# Shaping a minibinder for NAD-dependent protein deacetylase 3

A tryptophan sits in a helix of our target, NAD-dependent protein deacetylase 3, with an arginine one turn away. Its indole offers a broad nonpolar face and an NH that can donate a hydrogen bond. What would you put beside it?

The target: MLDSPTLDLLDSLRRTMAEKSFLVVTGAGISTASGIPDYRDKDGVRRGAQPMMYQEFVGNPAARQRYWARAMLGWPRISASQANAAHRALAALQAENLIKGLITQNVDALHTQAGSQDVIELHGSLHRVLCLDCQQRSDRTAIQEQMLAHNLYLADVHATQAPDGDTLLDPAYEAGFKVPECPHCQGKRLKPDVVFFGENVASHTAARATLSVEQAEGLLVVGTSLMAWSAFRLCKAMAEQGKPVIAINHGKTRADELLRMKIEAPCEQVLPWLAEQLITR

The starting minibinder, 70 residues long: SGYEERMKKEAAQFLKDAQDGIALYKQGKLSRADFEKVVQKWNGNVDYYHDYISDEDKSSVDSQFKELLQ

In silico complex, binder last:
Amino acid sequence: MLDSPTLDLLDSLRRTMAEKSFLVVTGAGISTASGIPDYRDKDGVRRGAQPMMYQEFVGNPAARQRYWARAMLGWPRISASQANAAHRALAALQAENLIKGLITQNVDALHTQAGSQDVIELHGSLHRVLCLDCQQRSDRTAIQEQMLAHNLYLADVHATQAPDGDTLLDPAYEAGFKVPECPHCQGKRLKPDVVFFGENVASHTAARATLSVEQAEGLLVVGTSLMAWSAFRLCKAMAEQGKPVIAINHGKTRADELLRMKIEAPCEQVLPWLAEQLITR
Amino acid sequence: SGYEERMKKEAAQFLKDAQDGIALYKQGKLSRADFEKVVQKWNGNVDYYHDYISDEDKSSVDSQFKELLQ
């Protein structure tokens, strides 16, 4: 339940959004209601194991084999994720031209699933696969189907794990795994289309994000602590232009000193409310 | 810890590489294509090192890249 000070802030945001074109930046907090865990704690500290470096993935066939074996087994859970009311609200606002655009730190593709268009995915998407040999992209689902067809010995392991939920893949099964082949060139060096640490990133994504900041009249930040520089620098740029930066986030953000307003309420309640108010008016 | 010290050392070198690329390009000692590779490396890796590089240094690099790429 939203309290009176929060409702006052929401009314102020609604009025501002009715008059100014806002760019929206989202992070992991918008997808937790879809069952996708946030890999950072409330203080923004990364949980879990060290990420795989780009050079290890590219240079080590065993690393690619290990990655794809585990990715094949994990994909049903990822692909079953559903956009929630917050994602749908942003898509609805965009369809009515009530937001300038959408930038996300997330790799879950749930904005696109909800119907958002031209989403700038700062870190890429798990729903695409990049061939390192020919540079063409393929749909992740098509690659999944190929892996299943080529690795039937894991069908029993996969079925056994589903009732348990906690079964880890035995490394011996990784050694026998047949990695996917590019549908375009048959190369065997496929990578998820997400940015790995150590990977050079083409500058057009950063340029699109920068242009969006320059063209918008404000920035709405949803569900992110902004600990990553790639997202936080957009807030700094907006504030340097004297334009409002507003956050909908539980917990602290790196941008707290820059915010015109901070709404500490569940985004899956706030965003549908905003969409209803702005669209019906 | 050893991890923290390694990260600090790597981040310092990462920042220095970007700053050196800026200096070389300003001096005409680095091609536009090679400078763009410096920019791409920065954009792809700054999030990995960001806790170990000051916001001031990150902003300075970003601003200089924007200016030089115009």
């Amino acid at each position: 339940m939203l309290d009176s000070p929060t409702l006052d802030l929401l009314d102020s945001l609604r009025r501002t959004m009715a008059e100014k074109s806002f760019l929206v930046v989202t992070g992991a907090g918008i997808s937790t209601a879809s069952g996708i865990p946030d890999y950072r704690d409330k203080d923004g500290v990364r949980r879990g194991a060290q990420p795989m470096m780009y050079q290890e993935f590219v240079g080590n066939p065993a690393a690619r084999q290990r990655y794809w074996a585990r990715a094949m087994l994990g994909w049903p859970r990822i692909s079953a994720s559903q956009a929630n009311a917050a994602h749908r609200a942003l898509a609805a606002l965009q369809a009515e031209n009530l937001i300038k655009g959408l930038i996300t730190q997330n790799v879950d593709a749930l904005h696109t699933q909800a119907g958002s268009q031209d989403v700038i995915e700062l870190h890429g998407s798990l729903h695409r696969v990049l061939c390192l040999d020919c540079q063409q992209r393929s749909d992740r689902t098509a690659i999944q189907e190929q892996m299943l067809a080529h690795n039937l010995y894991l069908a029993d392991v996969h079925a056994t794990q589903a009732p348990d939920g906690d079964t880890l893949l035995d490394p011996a099964y990784e050694a026998g795994f047949k990695v996917p082949e590019c549908p375009h060139c048959q190369g065997k060096r496929l990578k998820p289309d997400v940015v790995f640490f150590g990977e050079n990133v083409a500058s057009h994504t950063a340029a699109r994000a920068t242009l969006s900041v320059e063209q918008a009249e404000g920035l709405l930040v949803v569900g992110t602590s902004l600990m990553a520089w790639s997202a936080f620098r957009l807030c700094k740029a907006m504030a340097e232009q004297g334009k409002p930066v507003i956050a909908i986030n539980h917990g602290k953000t790196r941008a707290d000193e820059l915010l015109r307003m901070k709404i500490e309420a569940p985004c899956e309640q706030v965003l549908p409310w905003l969409a209803e108010q702005l669209i019906t008016r | 810890s050893g991890y923290e010290e390694r990260m600090k050392k790597e981040a310092a070198q990462f920042l220095k590489d970007a700053q050196d690329g800026i200096a070389l390009y300003k001096q005409g000692k680095l091609s536009r294509a090679d400078f763009e590779k410096v920019v791409q490396k920065w954009n792809g890796n700054v999030d990995y090192y960001h806790d170990y590089i000051s916001d001031e240094d990150k902003s300075s690099v970003d601003s200089q890249f924007k200016e030089l790429l115009q």

That tryptophan is the target's W229. Each trial makes one or more swaps in the parent sequence, meaning the best design so far. All structures and changes in binding here are computed, and none has been checked by experiment.

## Y3W

Would you call Y3W, in the binder's first helix, a gain or a loss? Seemingly a loss, by prediction. Neither the starting design nor this variant settles into a reliable position on the target, so contacts cannot explain the result.

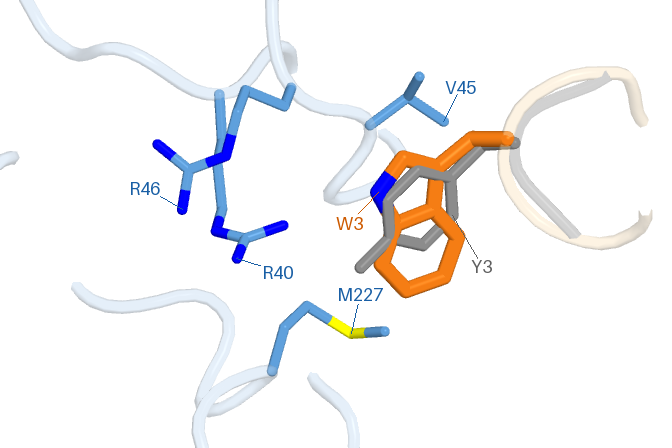
Y3W in overlaid designs, with the old side chain gray, the new one orange, and target R40, V45, R46 and M227 blue. Here and below, any dashes link polar atoms that lie close in one sampled model; the discussion ignores those that don't recur across predictions.

## D17E/K58L

Can you tell me whether D17E/K58L improves affinity? Yes, predicted affinity improves. The binder now takes a defined position, with L58 in its third helix resting against target W229, while E17 in its first helix makes no lasting contact. Leucine plausibly suits the indole better than lysine, though neither swap is tested alone. Both carry forward.

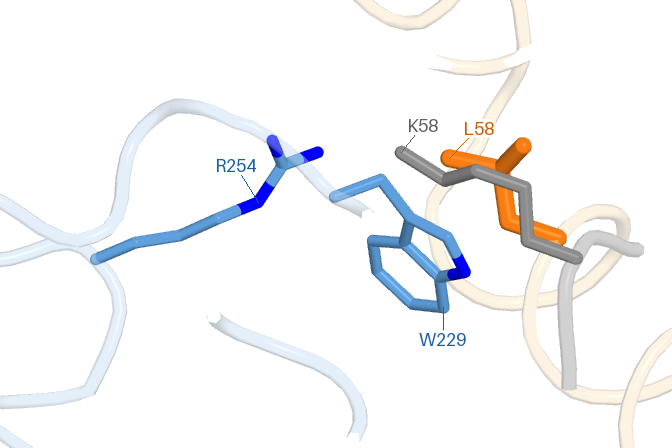
K58L with target W229 and R254.

## D62E

Does D62E compromise binding relative to the parent sequence? Yes, it is predicted to. In the third helix, D62 hydrogen-bonds to target W229 and forms a salt bridge with target R233. Glutamate keeps both links, but binder N43 loses its hydrogen bond to that arginine, amid other shifts along the second helix. The extra methylene may unsettle the neighbors. We keep aspartate.

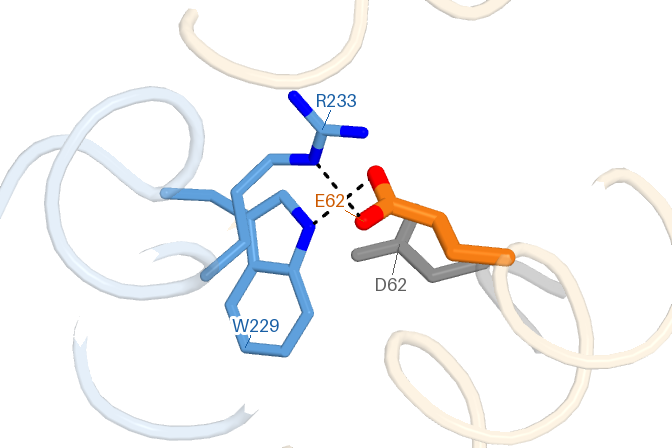
D62E with target W229 and R233.

## N43W

We need a binder at least as good as the parent sequence. Does N43W clear that bar? Yes, in predicted binding it roughly matches it. This second-helix position trades its hydrogen bond to target R233 for packing against target S203, A206 and R233, while binder D62 loses its salt bridge. Added packing may just offset the lost polar links. The swap is not kept.

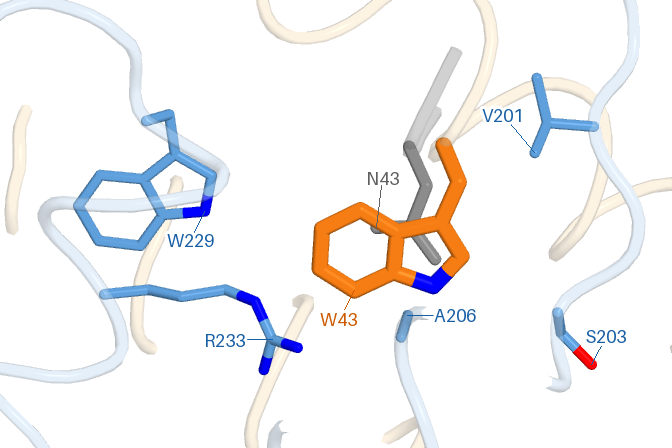
N43W with target V201, S203, A206, W229 and R233.

## D55P/D62N

What happens to affinity when D55P/D62N enters the third helix? Predicted affinity falls sharply. In the parent sequence, D55 lies against target W229 and pairs with target R254, while D62 pairs with target R233. The variant has no dependable placement. Proline may disturb the helix and asparagine removes a charge, but this trial cannot divide the blame.

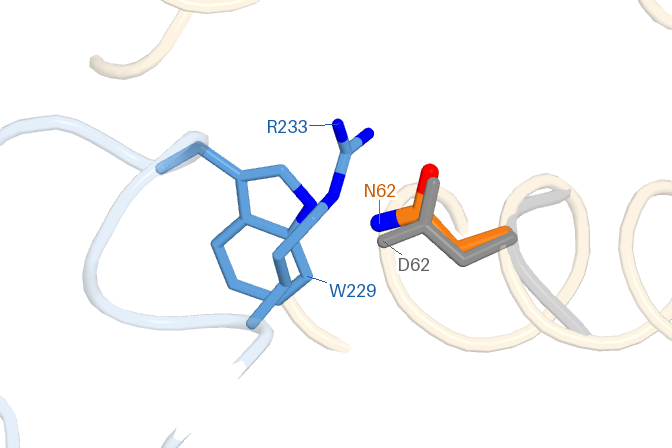
D62N from the double swap, in overlaid designs, with target W229 and R233.

## D55S

For binding, is D55S an upgrade or a downgrade? A predicted upgrade. Serine gives up the salt bridge to target R254 and only grazes that residue and W229. Meanwhile, the backbones of binder Q40 and G44 gain hydrogen bonds to the target loop G198–N200. Perhaps a smaller side chain lets the second helix seat better, which would outweigh the lost ion pair. S55 carries forward.

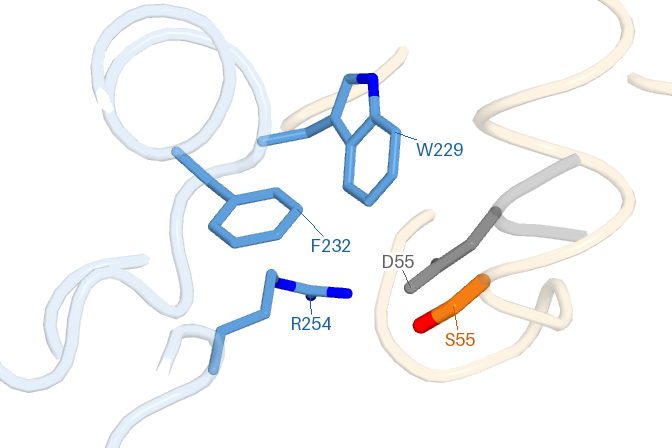
D55S with target W229, F232 and R254.

## D62L

In your view, is D62L a gain or a loss? Seemingly a large loss in predicted binding. Leucine is close to aspartate in size, but can supply neither the hydrogen bond to target W229 nor the salt bridge to target R233. No convincing complex emerges, suggesting that this position needs its polar chemistry.

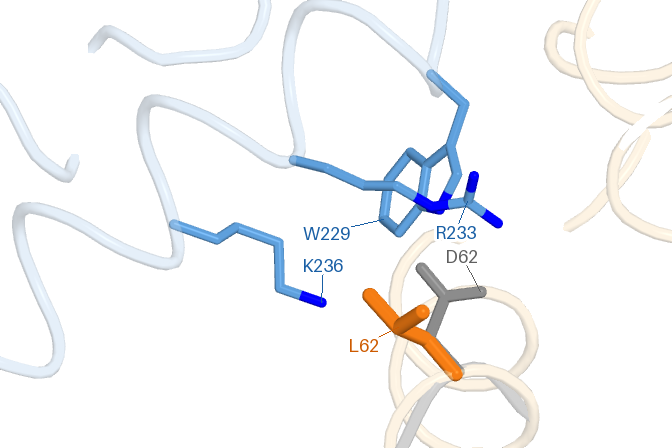
D62L in overlaid designs, with target W229, R233 and K236.

## H50S

Would you say that H50S improves affinity? Yes, predicted affinity improves greatly. At the end of the second helix, histidine leans on target M227 and hydrogen-bonds to its backbone and to target R254. Serine preserves the bond to M227 and engages R254 through its own backbone.

The backbones of binder D47 and Y48 also gain hydrogen bonds to target R46, and binder S55 now nestles against target W229. Shedding bulk while keeping a hydrogen-bonding group probably allows a closer fit. S50 joins the parent sequence.

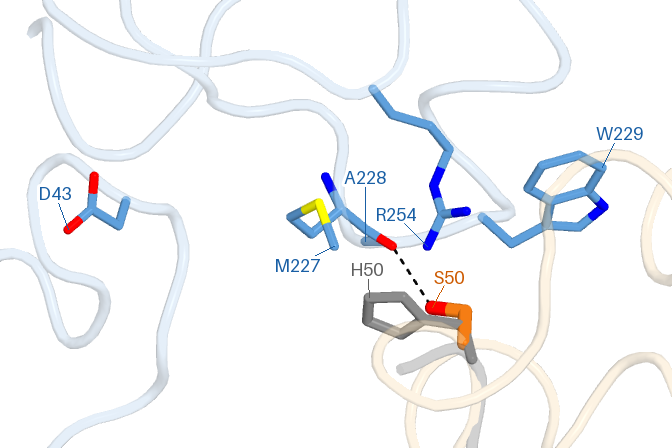
H50S with target D43, M227, A228, W229 and R254.

## Y48M/I53D

Does Y48M/I53D compromise binding? Yes, severely, according to the prediction. In the second helix, Y48 hydrogen-bonds to target R46 and Q50 and nestles among target P51, M53 and F197. Methionine retains only F197. In the binder's loop, I53 brushes target R254, whereas aspartate finds no stable partner. Losing the ring and its hydroxyl is a plausible cause, but the two swaps are not separated. Both are dropped.

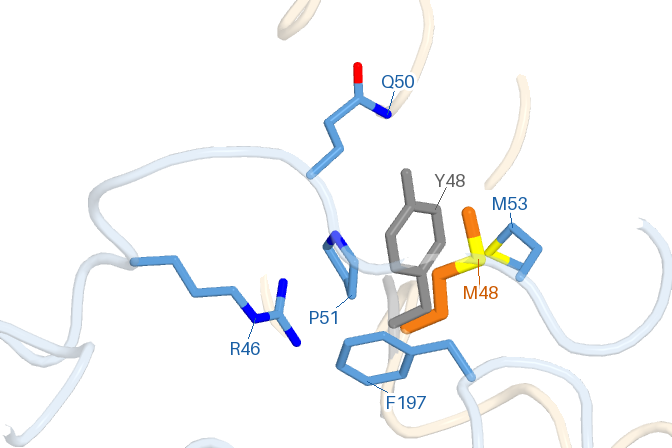
Y48M with target R46, Q50, P51, M53 and F197.

## L58D

If the parent sequence sets the bar, does L58D clear it? No, its predicted binding falls far short. Aspartate still touches target W229, as leucine does, and even adds a salt bridge to target R233. But binder D47 loses contacts with target R46 and S230, and binder S50 loses its bond to target M227 while gaining one to target R40. A charge against the indole may be costly to strip of water, and may pull the interface askew.

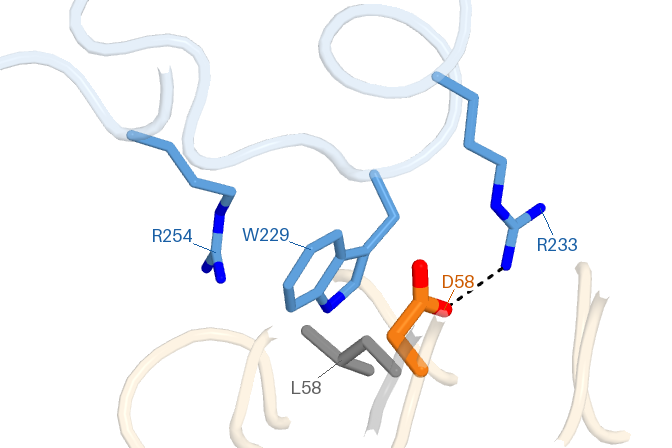
L58D with target W229, R233 and R254.

## D47E

What happens to affinity with D47E? Computed affinity falls steeply. From the second helix, D47 hydrogen-bonds to the backbones of target W229 and S230 and to the S230 side chain. These residues begin a helix, where free NH groups welcome a carboxylate. Glutamate makes none of those bonds, resting against target F197, M227 and A228 with the binder positioned differently. It appears too long for this niche.

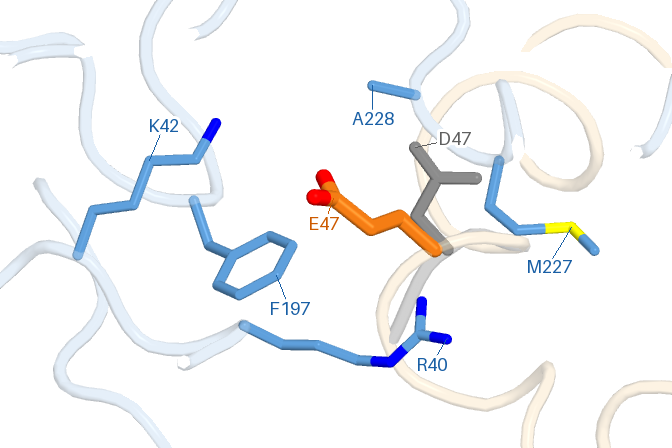
D47E in overlaid designs, with target R40, K42, F197, M227 and A228.

## G44A

Is G44A an upgrade or a downgrade? Neither: for predicted binding, it is a sideways move. This second-helix glycine makes backbone-to-backbone hydrogen bonds with target G198 and E199. Alanine keeps the first, loses the second and adds packing along target G198–N200, apparently an even trade. Glycine stays.

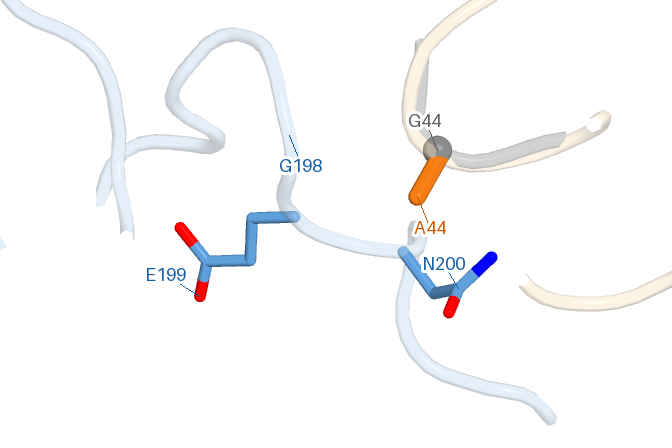
G44A with target G198, E199 and N200.

## S59T

Do you take S59T for a gain or a loss? Seemingly neither, as the prediction is a wash. In the third helix, serine touches target W229, while threonine touches target K236 instead. One modest contact seems to replace another, and the parent sequence stands.

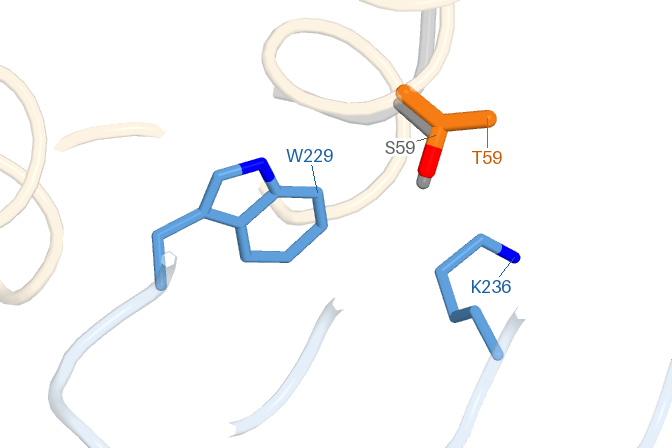
S59T with target W229 and K236.

## D62N

Can anyone tell me whether D62N alone improves affinity? No, predicted affinity drops drastically. Asparagine has nearly the shape of aspartate and can hydrogen-bond, but lacks the charge that pairs with target R233. The binder no longer docks reliably. Together with the leucine and glutamate results, this suggests that both charge and short reach matter.

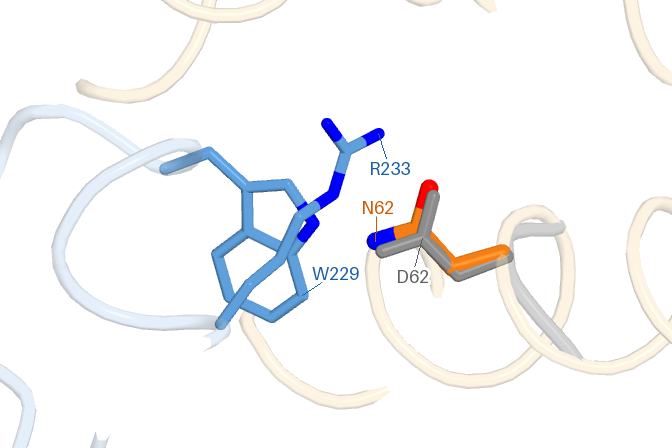
D62N in overlaid designs, with target W229 and R233.

## G44N

Does G44N compromise binding relative to the parent sequence? Yes, modelled binding weakens. Asparagine keeps the backbone bond to target G198, loses the one to E199 and adds a hydrogen bond to N200. One turn along the binder's helix, Y48 loses its contacts with target R46 and P51. There seems to be room for alanine's methyl, whereas this larger group disturbs a neighbor. The swap is set aside.

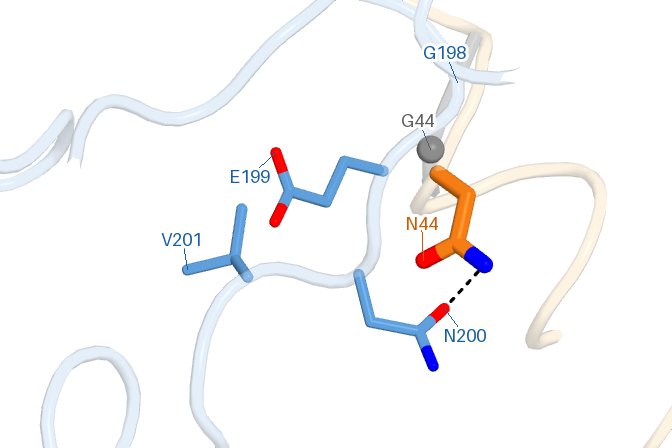
G44N with target G198, E199, N200 and V201.

## What this target wants

The best design carries D17E/H50S/D55S/K58L and is predicted to bind far better than the start, through a well-defined interface.

Its sequence: SGYEERMKKEAAQFLKEAQDGIALYKQGKLSRADFEKVVQKWNGNVDYYSDYISSEDLSSVDSQFKELLQ

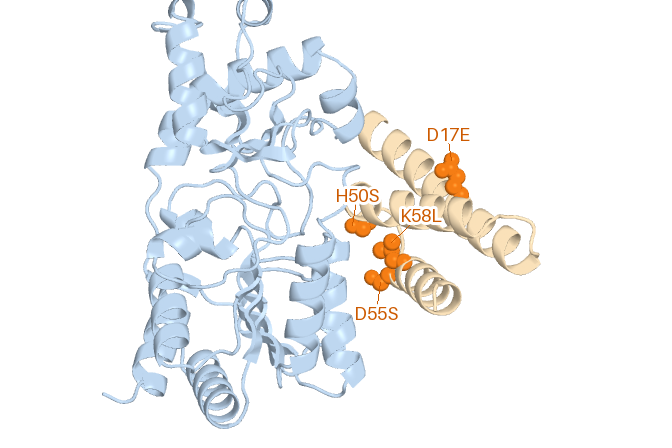
The whole final complex, with the target pale blue, the binder pale orange, and side chains that differ from the start as orange spheres.

The predictions favor two precisely placed aspartates on the binder. D47 caps the target helix beginning at W229, and D62 links that tryptophan with target R233. Glutamate fares worse at both positions, and neutral leucine or asparagine fares far worse at 62. Against the indole, binder position 58 favors nonpolar leucine over aspartate. Binder Y48 spans target P51, M53 and F197 and looks worth keeping, though it is only replaced as part of a double swap.

Around these anchors, the predictions favor small binder side chains: serine at 50 and 55, and glycine or alanine at 44, where backbone meets backbone. Binder positions 43 and 59 each tolerate the one swap tried. Avoid lengthening the aspartates, crowding position 44, or assuming that a salt bridge must help: here one design loses a bridge and improves in predicted binding, while another gains one and falls far behind.